# Side-chain swaps in a nanobody against a Candidatus Accumulibacter regulatory protein

The target is a regulatory protein from Candidatus Accumulibacter.

Target sequence: MTASERKRAQRTRDRRAAIEAIGDEQNAPLHALLALLRRAETSEPAKRSAERAWAEIGRRYGFVTITK

Starting nanobody, numbered sequentially along its chain: QVQLVESGGGSVQAGGSLRLSCAASGSGSFPKAFGWFRQAPGKEREGVAALIVLYGKTYYANSVKGRFTVSLDNAKNTVYLQMNSLKPEDTALYYCAASSDFFALMDSPSDYDYWGQGTQVTVSA

The predicted pose of the binder on its target:
Amino acid sequence: MTASERKRAQRTRDRRAAIEAIGDEQNAPLHALLALLRRAETSEPAKRSAERAWAEIGRRYGFVTITK
Amino acid sequence: QVQLVESGGGSVQAGGSLRLSCAASGSGSFPKAFGWFRQAPGKEREGVAALIVLYGKTYYANSVKGRFTVSLDNAKNTVYLQMNSLKPEDTALYYCAASSDFFALMDSPSDYDYWGQGTQVTVSA
């Protein structure tokens, strides 16, 4: 397998993981959650998916939630 | 422009099954997501099931998990909702909806651009 073929296969796996994380963020790998965050400005539904991804990242890694 | 036509509704006794069909047609790009919604008299329209066309990821409301299955037949441009173990509480007008946004997960009806006219499902005790 060439380096070019390895890169294409990885991009395909990463895209599938990102799509499968939509609506299922609590089970998604970190790279998929990050991909959802990058799409936050695409549409209102995409923003909601990004918000869920952000909340899940905070839960996993103990980030402080700032309210008010 | 996308047109959606539902069929397969009807009356059935509790414990029975029905399969709803939603034929999609029109010009332009094929939808990226489909959703099934329902509305009973006096209640708000609620999402029942959704499907993202790419990779076929499916979603279900908790009240229907294990009983309902959404699927897509690409060759026929038709989305199905297989409804098993039907309960009187499933009685509602069922709508097929489509979106050009695969982030549309049935969170809100306003995320869906195209709607069918609905098909009635009635489940008697």

All structures and outcomes here are computed rather than measured, with each effect judged by comparing predicted interfaces.

## Trial 1: Leu105→Gly/Asp111→Glu

In the nanobody's CDR3 loop, Leu105 rests on target Ile22, while Asp111 touches target Pro45 and forms a salt bridge with Arg48. With both swaps, predicted affinity is far lower, and no reliable binding position emerges. Glycine removes a hydrophobic contact and glutamate moves the charge outward, so either could be responsible.

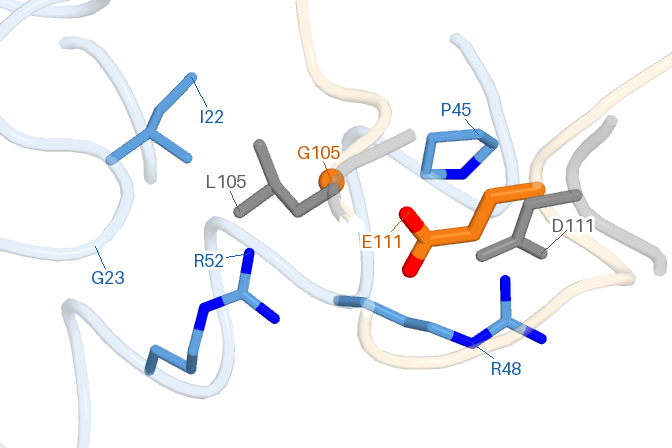
Leu105→Gly/Asp111→Glu near target Ile22, Pro45 and Arg48, with old side chains gray, new ones orange and target residues blue. These views use one predicted model apiece and draw its polar contacts as dashes; a bond that most other predictions lack is treated as absent in the text.

## Trial 2: Tyr59→Trp/Leu105→Trp

Tyr59, in CDR2, lies against target Ile22 and Gly23 and hydrogen-bonds to the backbone of Ile22, a residue that binder Leu105 also touches. The modelled interface deteriorates sharply. The nanobody's placement becomes uncertain, perhaps because the larger rings crowd this patch.

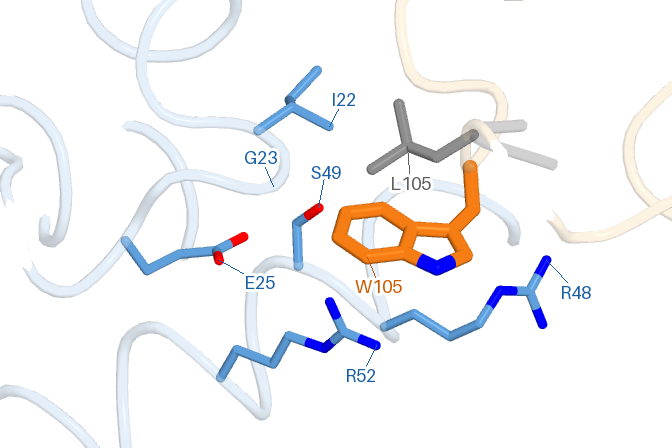
Leu105→Trp near target Ile22, Arg48 and Arg52.

## Trial 3: Phe102→Pro/Phe103→Tyr

In CDR3, Phe102 touches target Ile19, and Phe103 sits among target Ile22, Leu36, Arg39, Pro45, Ala46 and Ser49. Computed binding goes up, and this variant becomes the parent sequence for further swaps.

Pro102 only grazes target Ile22, Tyr103 keeps the old ring's neighbours except Leu36, and binder Asp107 loses its salt bridge to target Arg52. These contacts do not explain the gain, though proline may stiffen the loop favorably.

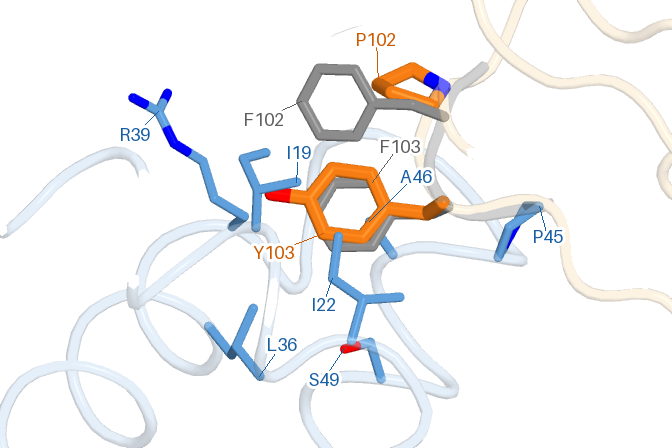
Phe102→Pro/Phe103→Tyr among target Ile19, Ile22, Arg39 and Pro45.

## Trial 4: Ser108→Phe/Asp111→Asn

Ser108 in CDR3 just brushes target Arg48, the salt-bridge partner of binder Asp111. The modelled interface improves, and both swaps enter the parent sequence.

Phe108 lies against target Arg48, while Asn111 keeps target Pro45 but gives up the bridge. Contacts shift elsewhere too: binder Leu54 moves from target Ile19 to Arg15, and binder Tyr59 loses its hydrogen bond. Aromatic rings pair well with arginine, which may offset the losses.

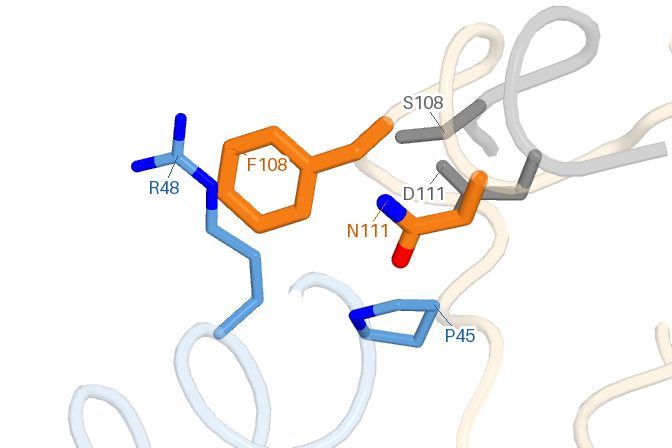
Ser108→Phe/Asp111→Asn beside target Pro45 and Arg48.

## Trial 5: Ile52→Trp/Tyr55→Leu

These CDR2 residues cover target Ile19, with Ile52 also reaching target Ile22, and Tyr55 target Arg16. Computed binding goes down steeply, leaving no dependable arrangement. Tryptophan may be too bulky, or leucine may cover the helix less well than tyrosine.

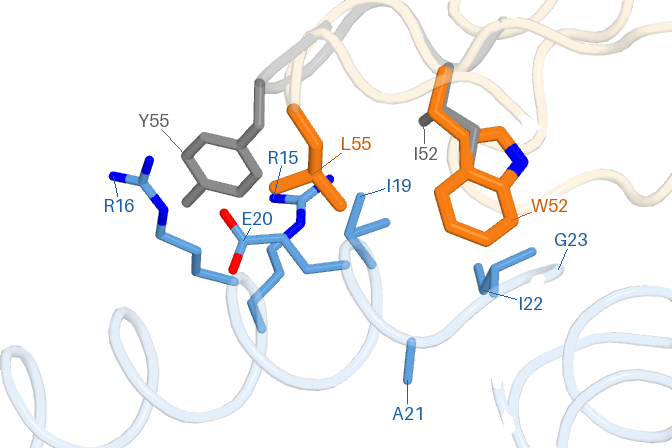
Ile52→Trp/Tyr55→Leu laid onto the parent's pose, near target Arg16, Ile19 and Ile22.

## Trial 6: Tyr103→Ile/Leu105→Thr

In the current parent's model, Tyr103 touches target Ile19, Ile22, Leu36, Arg39, Pro45 and Ala46. It hydrogen-bonds to Arg39 and, through a backbone contact, to target Ser49. Binder Leu105 rests on target Arg48. Predicted affinity is much lower after the swaps. The complex is poorly defined, possibly because isoleucine cannot fill the ring's space.

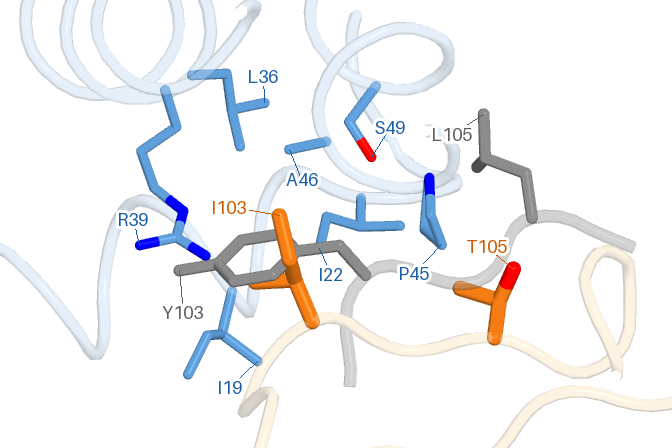
Tyr103→Ile/Leu105→Thr near target Ile22, Leu36, Arg39 and Ser49.

## Trial 7: Tyr55→Met/Asp107→Tyr

Tyr55 lies across target Arg16 and Ile19, and CDR3's Asp107 again pairs with target Arg52 in the parent's model. The swaps make the modelled interface deteriorate severely. No trustworthy contacts remain to inspect, but losing either the ring or the charge pair could account for this.

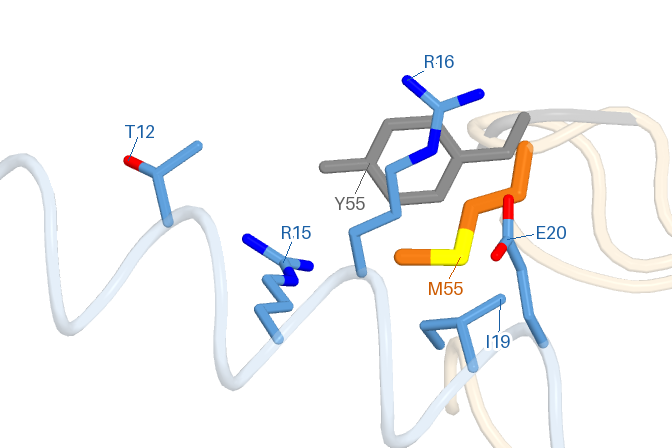
Tyr55→Met laid onto the parent's pose, beside target Arg15, Arg16 and Ile19.

## Trial 8: Asp101→Lys/Tyr103→Ser

Asp101 in CDR3 hydrogen-bonds to target Ser43 and touches Pro45, while binder Tyr103 fills the site between target Ile22, Leu36 and Arg39. Computed binding goes far down, without a settled pose. Serine probably leaves a cavity, and lysine may be repelled by the arginine-rich surface.

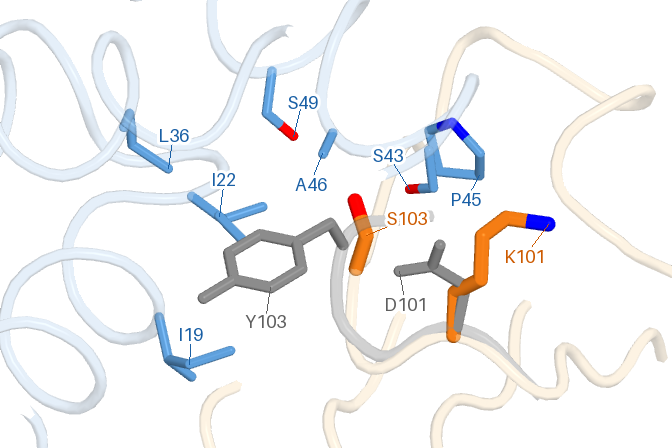
Asp101→Lys/Tyr103→Ser laid onto the parent's pose, near target Leu36, Ser43 and Pro45.

## Trial 9: Leu105→Asn/Asn111→Asp

Leu105 contacts target Arg48, and Asn111 contacts target Pro45. Predicted affinity is higher, so the parent sequence takes both swaps.

Asn105 settles against target Ile22. The restored Asp111 keeps Pro45 and recovers the bridge to target Arg48, and binder Phe108 now also reaches target Arg52. Having both an acid and a ring at these arginines plausibly helps, although neither swap is tested alone.

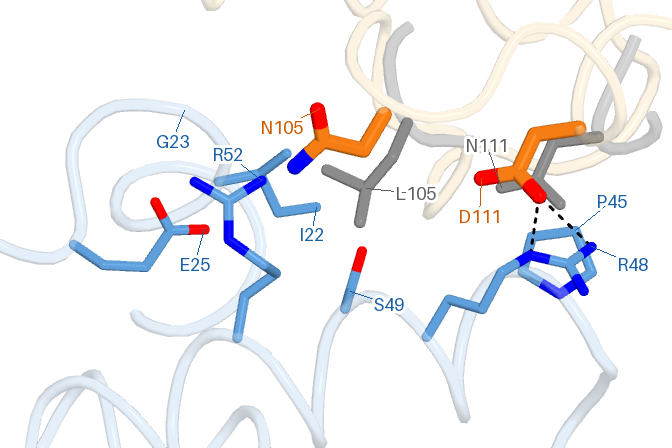
Leu105→Asn/Asn111→Asp near target Ile22, Pro45, Arg48 and Arg52.

## Trial 10: Tyr55→Ser/Tyr103→Phe

Tyr55 now hydrogen-bonds to target Arg15 besides touching Arg16 and Ile19, and binder Tyr103 hydrogen-bonds to target Arg39. The modelled interface deteriorates greatly. Its geometry is uncertain, but serine probably covers too little of the helix, and phenylalanine has no hydroxyl to offer.

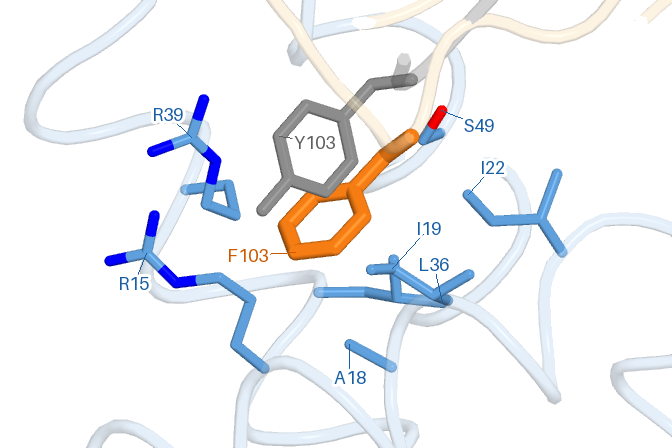
Tyr103→Phe near target Ile19, Ile22, Leu36 and Arg39.

## Trial 11: Phe30→Thr/Tyr103→Phe

Phe30, in CDR1, makes no consistent target contact, whereas Tyr103 combines extensive packing with its bond to target Arg39. Predicted affinity is lower, though less drastically than in trial 10.

Thr30 likewise has no lasting contact. Phe103 retains the packing and the backbone bond to target Ser49, and adds Pro45, but loses the hydrogen bond to Arg39. That suggests the hydroxyl matters, though an indirect effect of Thr30 remains possible.

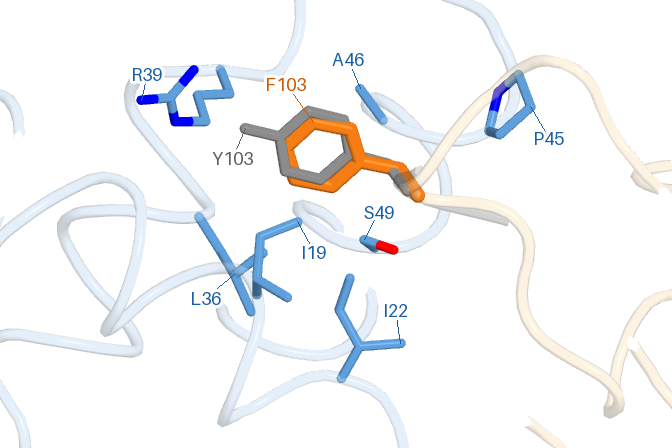
Tyr103→Phe among target Leu36, Arg39, Pro45 and Ser49.

## Trial 12: Tyr55→Ser/Tyr103→Leu

Both tyrosines touch target Ile19, and they hydrogen-bond to target Arg15 and Arg39 respectively. Without them, computed binding goes down sharply. No convincing complex forms, consistent with smaller side chains leaving both sites underfilled.

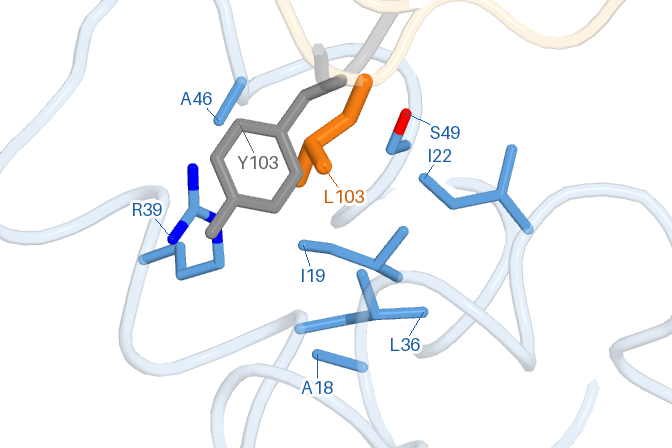
Tyr103→Leu near target Ile19, Ile22, Leu36 and Arg39.

## Trial 13: Tyr55→Asp/Asp111→Lys

Tyr55 meets target Arg15, Arg16 and Ile19, while binder Asp111 pairs with target Arg48. This variant has far lower predicted affinity and cannot be placed reliably. Lysine would face a like charge, and aspartate would poorly suit the hydrophobic Ile19.

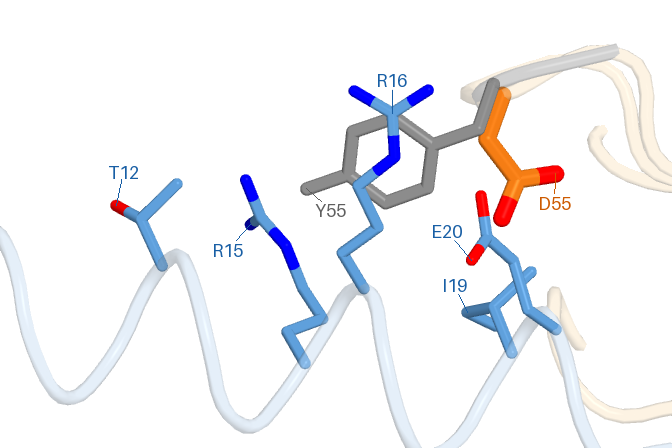
Tyr55→Asp laid onto the parent's pose, beside target Arg15, Arg16 and Ile19.

## Trial 14: Tyr55→Trp/Ser110→Asn

Tyr55 sits on the target helix bearing Arg15 and Ile19, and Ser110 in CDR3 scarcely reaches target Arg48. A large deterioration of the modelled interface follows, with no clear binding mode. Since Ser110 is peripheral, tryptophan's size or missing hydroxyl is the likelier cause, suggesting that aromatic character alone is insufficient.

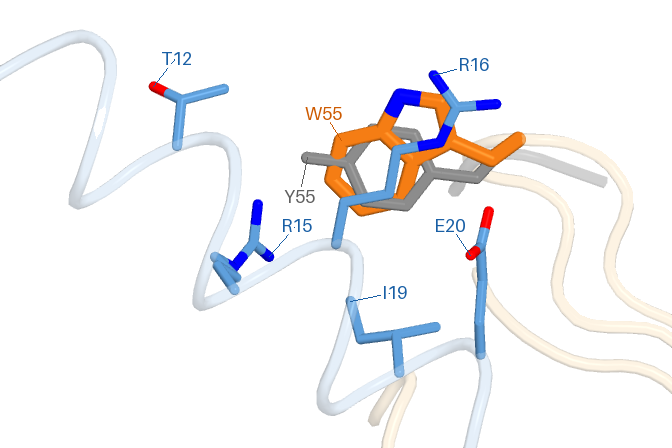
Tyr55→Trp beside target Arg15, Arg16 and Ile19.

## Trial 15: Lys57→Phe/Tyr103→Phe

Lys57 in CDR2 touches target Glu20, hydrogen-bonds to its backbone and forms a salt bridge with target Asp24. Binder Tyr103 bonds to target Arg39. Computed binding goes down heavily, and the pose is unresolved. The milder result in trial 11 hints that losing lysine's polar contacts adds to the damage.

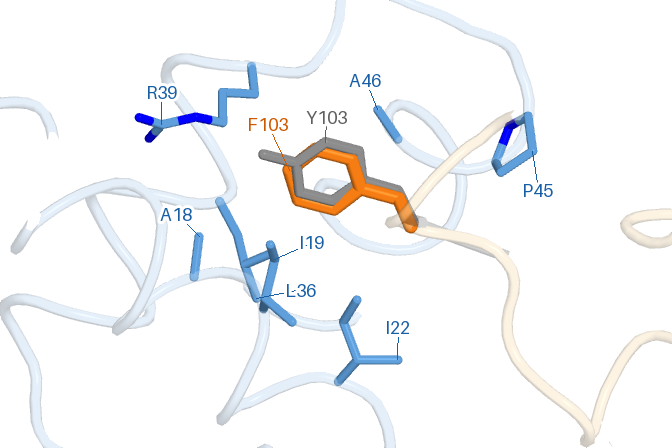
Tyr103→Phe among target Ile22, Leu36, Arg39 and Ala46.

## Trial 16: Tyr55→Asp/Lys57→Tyr

Tyr55 and Lys57 together span the target from Arg15 to Asp24. Predicted affinity is far lower once they are replaced. The model finds no secure fit, perhaps because CDR2 loses cover over target Ile19 and turns more negative near Glu20 and Asp24.

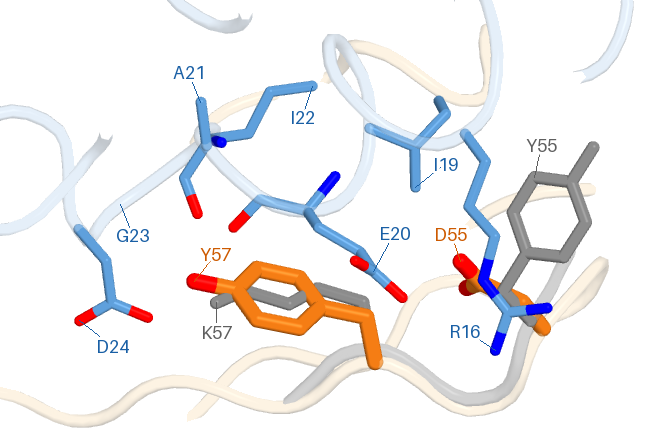
Tyr55→Asp/Lys57→Tyr laid onto the parent's pose, near target Arg16, Ile19, Glu20 and Asp24.

## The resulting design: Phe102→Pro/Phe103→Tyr/Leu105→Asn/Ser108→Phe

The parent sequence from trial 9 ranks best overall, with a confidently modelled interface and far higher predicted affinity than the starting nanobody.

Final sequence: QVQLVESGGGSVQAGGSLRLSCAASGSGSFPKAFGWFRQAPGKEREGVAALIVLYGKTYYANSVKGRFTVSLDNAKNTVYLQMNSLKPEDTALYYCAASSDPYANMDFPSDYDYWGQGTQVTVSA

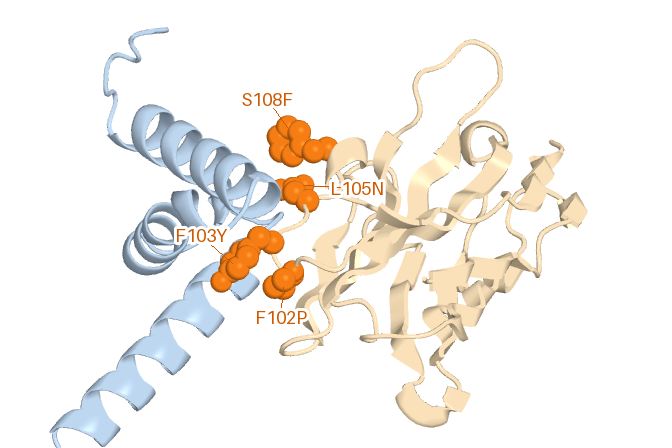
The final complex, with the target pale blue, the binder pale orange and side chains that differ from the start as orange spheres.

## What this target wants from a binder

The predictions favor an interface carried by CDR2 and CDR3, although paired swaps make each individual preference an inference. At its centre, binder position 103 prefers tyrosine, whose ring meets target Ile19, Ile22 and Leu36 while its hydroxyl can bond to Arg39. Proline at 102 and asparagine at 105 accompany it, and binder Asp101 bonds to target Ser43.

In CDR2, the favored residues are Tyr55 against target Arg15, Arg16 and Ile19, a positive Lys57 opposite target Asp24, and Ile52 and Tyr59 around target Ile22. Target Arg48 and Arg52 are best met by acids at binder positions 111 and 107, with an aromatic ring at 108 touching both.

The predictions argue against small or aliphatic side chains at 103, any tested replacement of Tyr55 or Lys57, and lysine at 101 or 111. Variants with tryptophan at 52, 59 or 105, or with glycine or threonine at 105, also fare poorly.